The target is a MoaD/ThiS family protein from Pseudomonadota.

Target sequence: MVEVTLWGSLAAAAEGNSKVEIEAKNIRELFARLSERFPRLEPLMARGIAVAIDGTIYRDTWSKELPTGAEIYLLPRLAGG

Starting nanobody, numbered sequentially rather than by an antibody scheme: QVQLQESGGGLVQPGGSLRLSCAASGYTFGKLYMVWVRQAPEKGLEWVSTIDVYDGSTYYKDSVKGRFTVSRDNAKNTLYLQMNSLKPEDAAQYYCAAMLETRGRLLEYRGQGTQVTVSS

This is the structural model for those sequences.
């Protein structure tokens, strides 16, 4: 179980919840479980979402493990990108 | 380093209005994510509103939609939150928060906050 902070427009797509607890062991599972819980996240994830784990940003590392107690943020697409 | 300064808080009666400001300095625009968050006593931080830096789209927590309006003045590097029809449950310390991505790292910045009190 990890606590995930949804930043910006992602919180709106999660029914206004900026913090969500999800059972997931890696980024791939996290995206799958979030899409199941909050279907409106699916289009935003398809456009690209960055995952910050303890301050380090991961974009294309779907198998990256989610350590218990880690500080996890989901960010919409980055400015200038 | 980014510095954030909130202002505009105060005491209002239910139904009143306040306009919060957050002045950002110490960084050139382009990669700054900015949001309004709030914290009531003995509660966690709650996301309130954001404005998308790419297209100017605005997003709100459901409980404040129609009452709050977020905006940004790029020339002044300032984020605003217009709060109308204030309710007691809106009372909180309001923070402007920013996140910057650089070299694969996420840097988080937050001001000292400004207090909003709604008394009946």

All structures and outcomes here are computed predictions, and none has been checked by measurement.

Round 1 mutates the binder's threonine 50 to serine in CDR2, and alanine 97 to tryptophan and glutamate 108 to leucine in CDR3. The starting design has no reliable placement on the target, so its contacts are unknown. What this variant does to predicted binding is essentially nothing. It cannot be placed reliably either, and the start remains the best design so far.

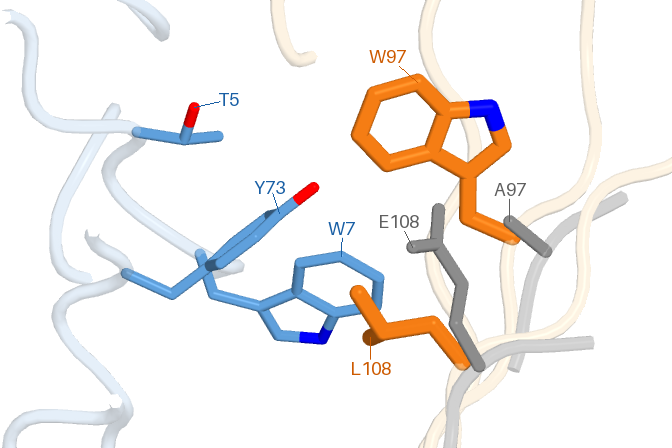
Glutamate 108 to leucine and alanine 97 to tryptophan, with old side chains gray, new ones orange, and target Thr5, Trp7 and Tyr73 blue. The close-ups each come from a single predicted structure, whose polar contacts are dashed; the description keeps to bonds found in a majority of the models.

Round 2 changes methionine 99 to tyrosine in CDR3, trading a flexible side chain for an aromatic ring. Predicted binding is, tentatively, unchanged. The ring brings no settled binding mode, and the mutation is dropped.

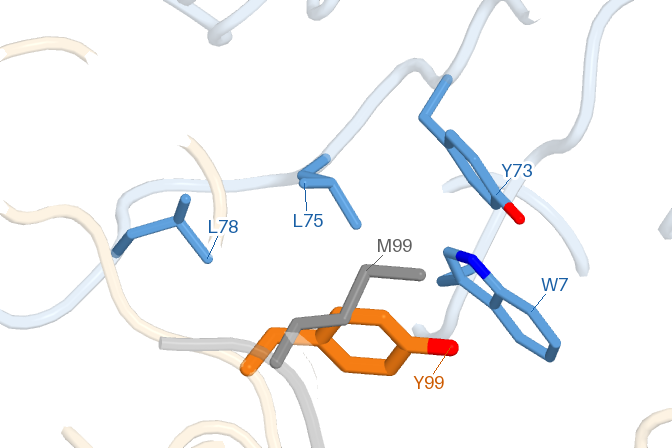
Methionine 99 to tyrosine, with target Trp7, Tyr73, Leu75 and Leu78.

Round 3 pairs tyrosine 54 to methionine in CDR2 with arginine 105 to asparagine in CDR3. The pair probably impairs binding, as modelled. A ring and a positive charge go together, and without a trustworthy complex neither loss can be blamed.

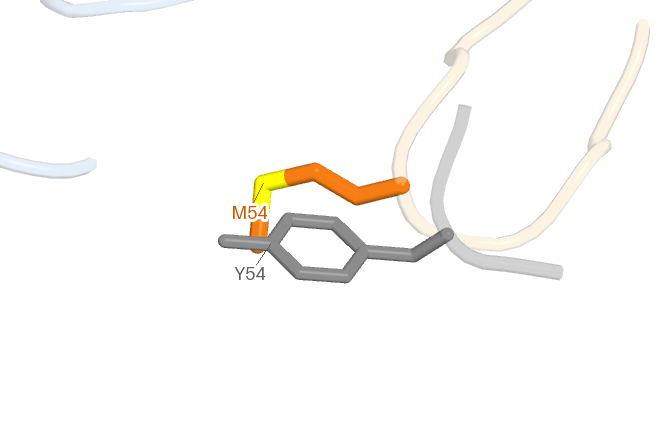
Tyrosine 54 to methionine, with the old binder laid onto the new pose and no target residue near enough to draw.

Round 4 changes aspartate 52 to glycine in CDR2. This weakens predicted binding. Glycine may loosen the loop, but there are no dependable contacts to support that explanation.

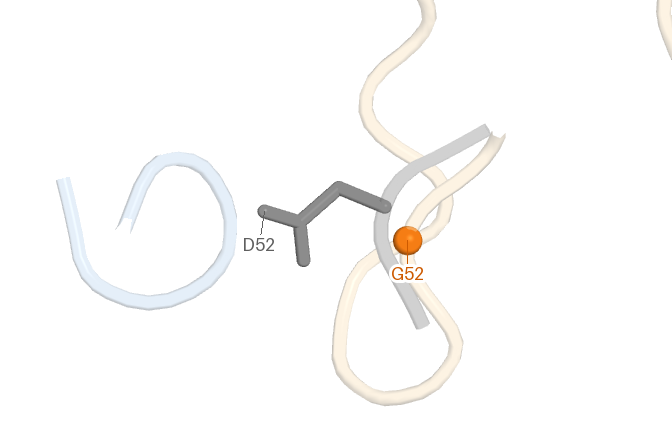
Aspartate 52 to glycine, with the old binder overlaid on the new pose and no target residue in drawing range.

Round 5 alters all three CDRs: tyrosine 33 to asparagine, tyrosine 59 to leucine and leucine 106 to glycine. Computed binding after these mutations is weaker. Each removes surface that could be buried against the target, though the binder's position is too uncertain to show which matters.

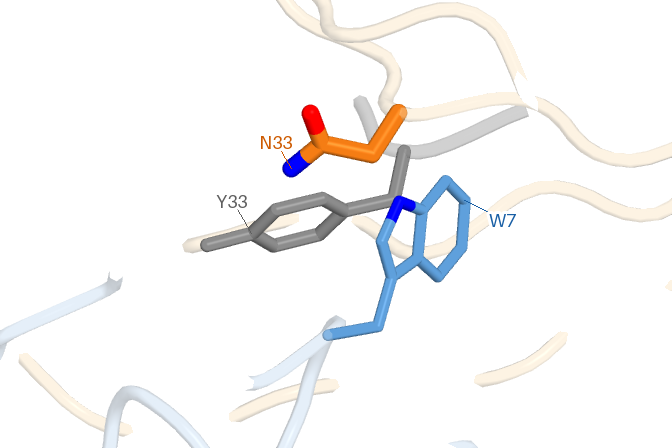
Tyrosine 33 to asparagine near target Trp7, with the old binder laid onto the new pose.

Round 6 changes methionine 99 to isoleucine and leucine 106 to aspartate, both in CDR3. Their effect on predicted binding, still relative to the start, is to reduce it. A charge in place of a hydrophobic side chain may be costly to bury, but the complex remains unresolved.

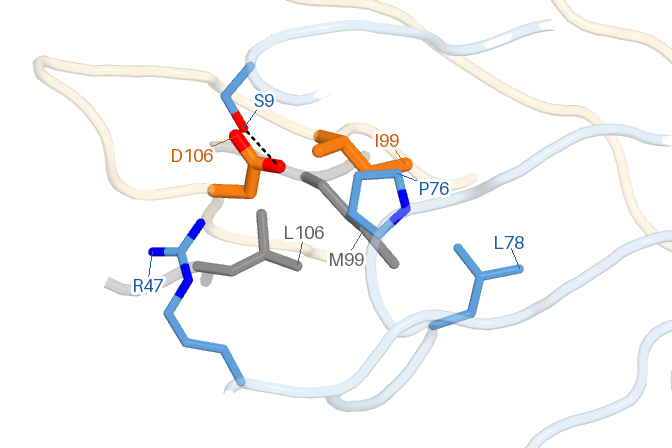
Leucine 106 to aspartate and methionine 99 to isoleucine, with the old binder laid onto the new pose, beside target Ser9, Arg47, Pro76 and Leu78.

Round 7 changes glutamate 108 to glutamine, removing a charge while keeping nearly the same shape. Binding to the target is, as a prediction, improved. The binder now takes a well-defined position, in which Gln108 lies against target Tyr73 and hydrogen-bonds to it. A neutral amide plausibly suits this spot because it offers a polar partner without repelling the nearby target Glu71. This becomes the best design so far.

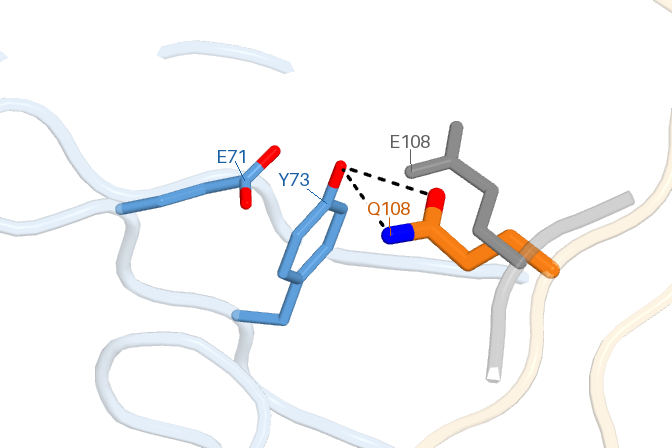
Glutamate 108 to glutamine, with target Glu71 and Tyr73.

Round 8 mutates threonine 50 to arginine and alanine 98 to tyrosine. Thr50 rests on target Gly8, and Ala98 in CDR3 just grazes target Trp7. The mutations are expected to impair binding severely, and the binder no longer has a clear placement. Both put large side chains where small ones approach the target, so crowding at either site is a likely cause. Neither is kept.

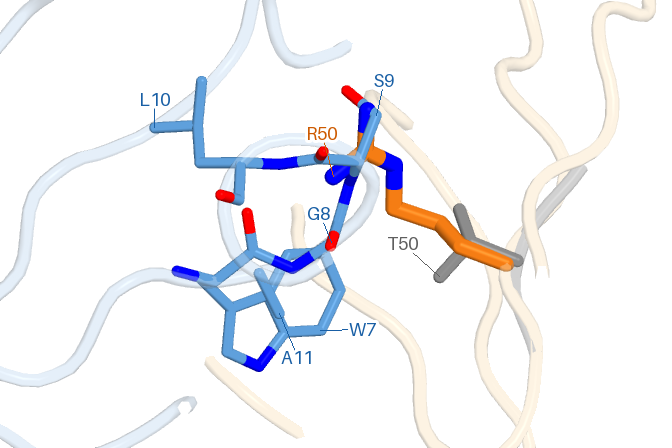
Threonine 50 to arginine, with the variant laid onto the earlier design's pose beside target Trp7, Gly8, Ser9, Leu10 and Ala11.

Round 9 changes tyrosine 54 to tryptophan and tyrosine 59 to phenylalanine in CDR2. Tyr54 contacts target Arg77 and Leu78 and hydrogen-bonds to the Leu78 backbone, while Tyr59 covers target Ser9 and Ala12. The pair greatly improves predicted binding and is carried forward. Trp54 bonds to the Arg77 backbone instead and extends its packing to target Ala79, whereas Phe59 touches what tyrosine did. The larger indole looks like the reason, although this round alone cannot separate the two.

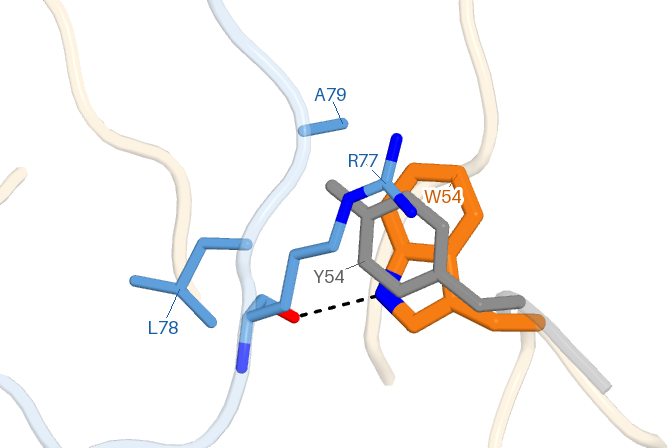
Tyrosine 54 to tryptophan, with target Arg77, Leu78 and Ala79.

Round 10 combines glycine 30 to serine with phenylalanine 59 to tyrosine. Gly30 in CDR1 has no lasting contact with the target, and Phe59 sits on target Ser9 and Ala12. Modelled binding afterwards is much weaker, so the pair is dropped. Contacts at both positions stay the same, but binder Glu101 loses its packing against target Leu78. An indirect change in loop shape is possible, since glycine allows backbone angles that serine disfavors.

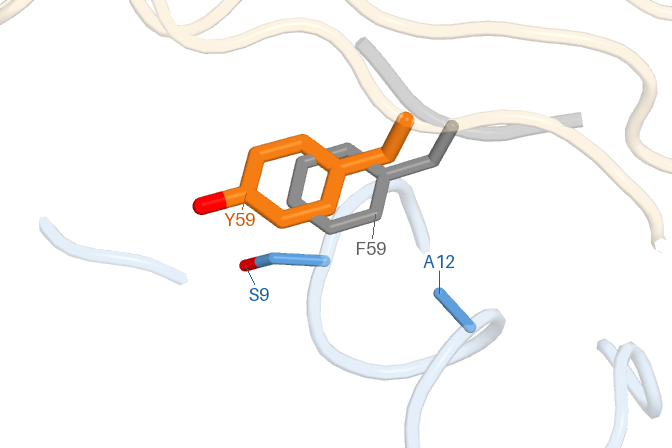
Phenylalanine 59 to tyrosine, with target Ser9 and Ala12.

Round 11 mutates methionine 34 to aspartate, methionine 99 to phenylalanine and arginine 105 to glutamate. Met34 in CDR1 brushes target Trp7, and Met99 nestles among target Trp7, Tyr73 and Leu78. Arg105 lies on target Gly55, hydrogen-bonding to its backbone and to Thr56. What the variant does to predicted binding is reduce it sharply, leaving no credible complex. An acid at the usually inward-facing position 34, a rigid ring at 99 or the charge reversal at 105 could each be responsible. None is kept.

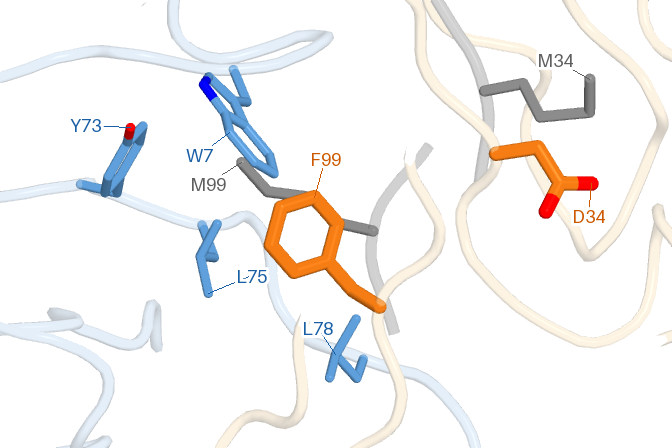
Methionine 99 to phenylalanine and methionine 34 to aspartate, with target Trp7, Tyr73, Leu75 and Leu78.

Round 12 changes phenylalanine 59 to tyrosine on its own, over target Ser9 and Ala12. Predicted binding appears about unchanged, and the best design so far keeps Phe59. Tyrosine meets the same residues, so its hydroxyl seems unimportant. By comparison, this points to Trp54 for the gain in round 9 and to Ser30 for the loss in round 10.

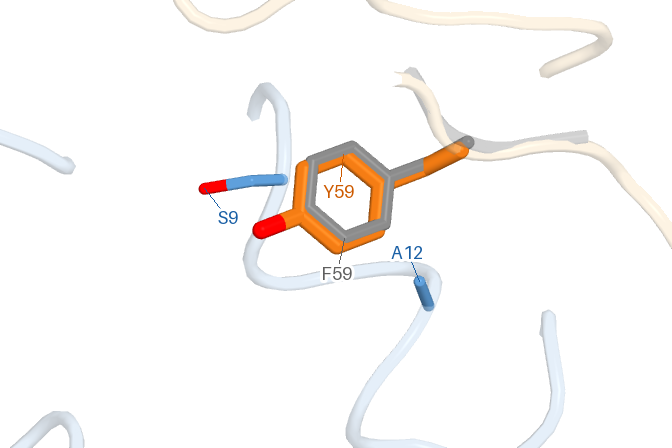
The single mutation phenylalanine 59 to tyrosine, beside target Ser9 and Ala12.

Round 13 changes valine 53 to proline, phenylalanine 59 to tyrosine and threonine 102 to tyrosine. Val53 in CDR2 makes no consistent target contact, Phe59 lies on target Ser9 and Ala12, and Thr102 in CDR3 packs against the target's terminal Gly81. Together the mutations probably improve binding, as computed, and all three enter the best design so far.

Pro53 still has no regular partner, Tyr59 keeps the same neighbors, and Tyr102 only skims Gly81. Elsewhere, binder Tyr27 gains contact with target Ala79 and binder Arg103 forms a backbone hydrogen bond with Gly81, while binder Glu101 leaves target Leu78. Since Tyr59 alone is neutral, the benefit likely comes from Pro53, Tyr102 or both adjusting the loops.

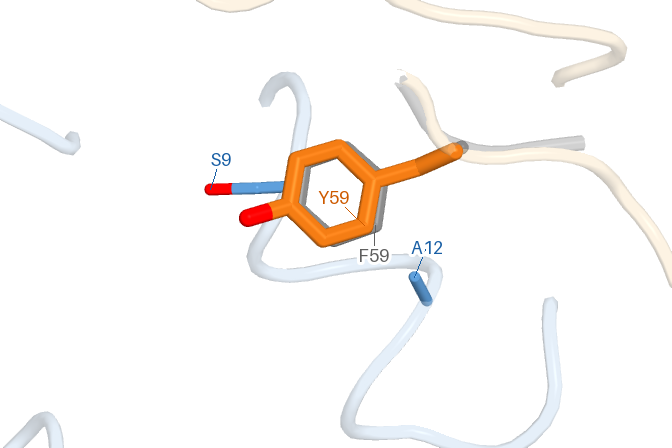
Phenylalanine 59 to tyrosine in the triple variant, with target Ser9 and Ala12.

Round 14 changes tryptophan 54 to arginine. Trp54 now lies against target Arg77 and Ala79 and hydrogen-bonds to the Arg77 backbone. The mutation greatly weakens predicted binding, so Trp54 stays. Arg54 keeps the hydrogen bond but puts its positive charge close to that of Arg77, and it touches target Leu78 instead of Ala79. Binder Tyr27, Leu100 and Glu101 also lose their hold on Ala79, though binder Met99 gains target Leu75. Repulsion and the missing indole probably unsettle the target's C-terminal tail.

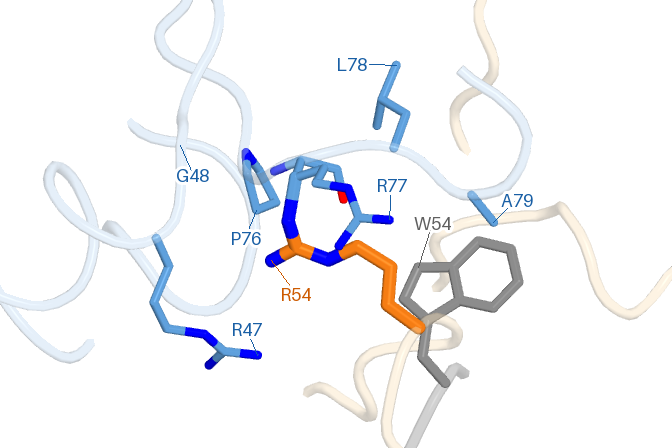
Tryptophan 54 to arginine, with target Arg47, Gly48, Pro76, Arg77, Leu78 and Ala79.

Round 15 mutates tyrosine 59 to valine and glutamine 108 to arginine. Tyr59 spans target Ser9 and Ala12, and Gln108 both touches and hydrogen-bonds to target Tyr73. Expected binding after the pair is far weaker, and it is set aside. Arg108 keeps the Tyr73 contacts and even adds a salt bridge to target Glu71, but Val59 no longer reaches Ala12. Binder Thr50 slides from target Gly8 to Ser9, framework Trp47 loses target Gly16, and binder Arg103 loses its bond to target Gly81. Either mutation might shift the binder at a cost the salt bridge does not repay.

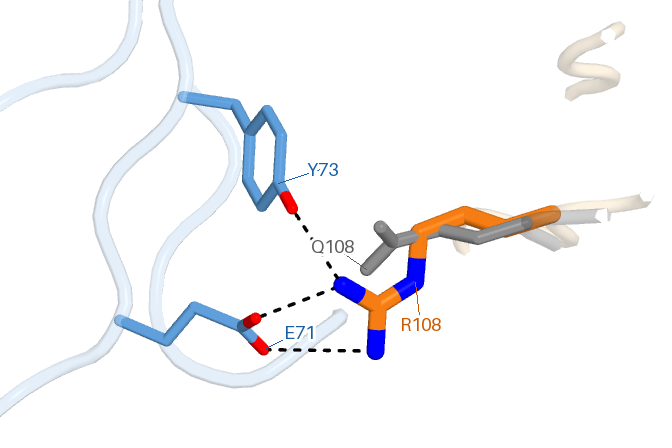
Glutamine 108 to arginine, with target Glu71 and Tyr73.

Round 16 changes leucine 106 to phenylalanine. Leu106 fills a largely hydrophobic patch of target Ala52, Gly55, Ile57, Tyr73 and Leu75, with a backbone hydrogen bond to Gly55. Relative to the best design so far, the effect is a large reduction in predicted binding, and leucine is retained. Phe106 keeps those contacts and adds target Trp7, and binder Met99 and Gln108 gain contacts too. However, binder Tyr27 lets go of target Ala79 and Gly80, and binder Tyr33 loses target Leu78. The bulkier ring seems to gain local packing at the expense of CDR1's grip on the tail.

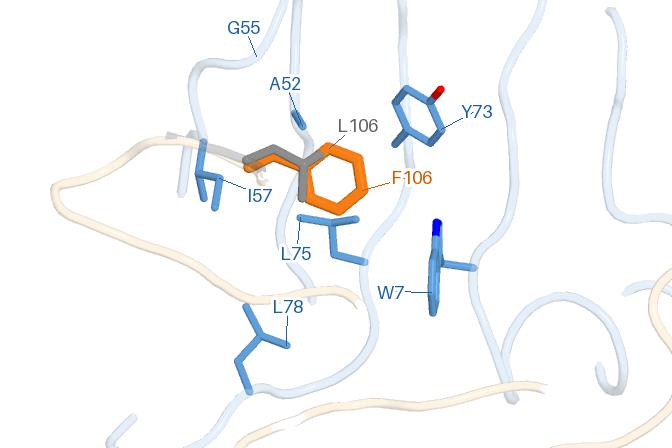
Leucine 106 to phenylalanine, with target Trp7, Ala52, Gly55, Ile57, Tyr73, Leu75 and Leu78.

Round 17 changes tyrosine 33 to histidine, threonine 50 to serine and tryptophan 54 to glutamine. Tyr33 contacts target Trp7, Gly8, Pro76 and Leu78 and hydrogen-bonds to the side chain and backbone of Ser9. Thr50 meets target Gly8, and Trp54 holds target Arg77 and Ala79. The combination is predicted to impair binding heavily and is not kept. Ser50 still meets Gly8, but His33 retains only Pro76 and Leu78, and Gln54 only Ala79. Binder Tyr27 and Met99 also lose contacts with the tail. The smaller residues at 33 and 54 are the likelier causes, though neither is tested alone.

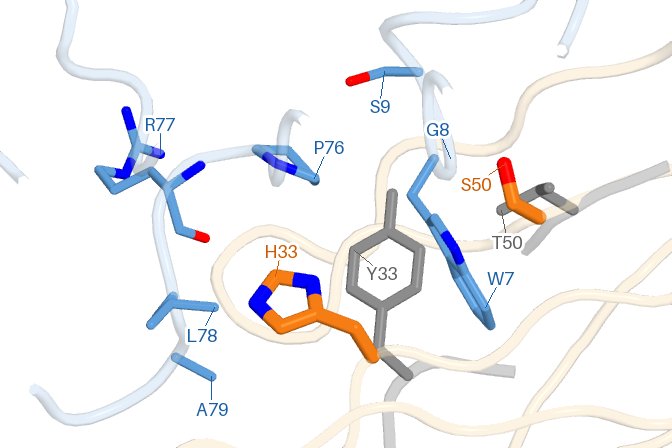
Tyrosine 33 to histidine and threonine 50 to serine, with target Trp7 through Ser9 and Pro76 through Ala79.

The best design overall comes from round 13. It differs from the start by valine 53 to proline, tyrosine 54 to tryptophan, threonine 102 to tyrosine and glutamate 108 to glutamine. Its predicted binding is far better, and its interface is modelled with confidence.

Final sequence: QVQLQESGGGLVQPGGSLRLSCAASGYTFGKLYMVWVRQAPEKGLEWVSTIDPWDGSTYYKDSVKGRFTVSRDNAKNTLYLQMNSLKPEDAAQYYCAAMLEYRGRLLQYRGQGTQVTVSS

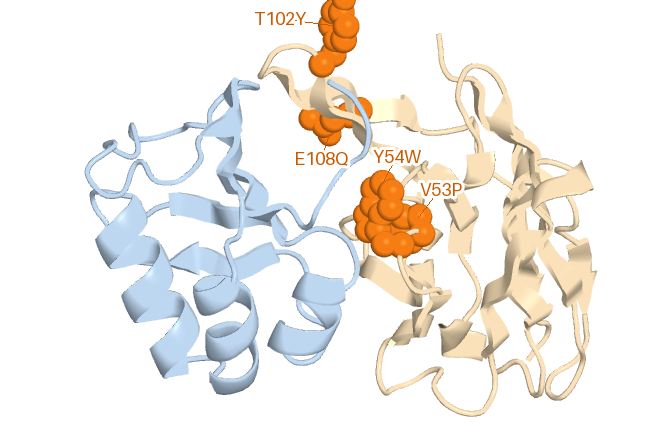
The whole final complex, with the target pale blue, the binder pale orange and the side chains that differ from the start as orange spheres.

The predictions favor a binder that holds the target's C-terminal tail while covering the surface around target Trp7 and Tyr73. The clearest preferences are tryptophan at binder position 54, against target Arg77 and Ala79; neutral, hydrogen-bonding glutamine at 108, beside target Tyr73; and leucine rather than phenylalanine at 106, in the hydrophobic patch.

With less direct evidence, they favor tyrosine at 33 to link target Ser9 with the tail, a small residue at 50 over target Gly8, flexible methionine at 99, and either phenylalanine or tyrosine at 59. In the best design, CDR3 also makes backbone hydrogen bonds with target Gly55, Ile57, Ala79 and Gly81, and binder Glu101 forms a salt bridge with target Arg59. Loop shape appears to count too, which argues for keeping the binder's Gly30 and its Pro53 and Tyr102 pair.

The predictions disfavor a positive charge at 54, a negative one at 108, and added bulk at 50 and 98 together. Extra local contacts, even a salt bridge, are no assurance of better predicted binding when the binder also loses part of its hold on the target's tail.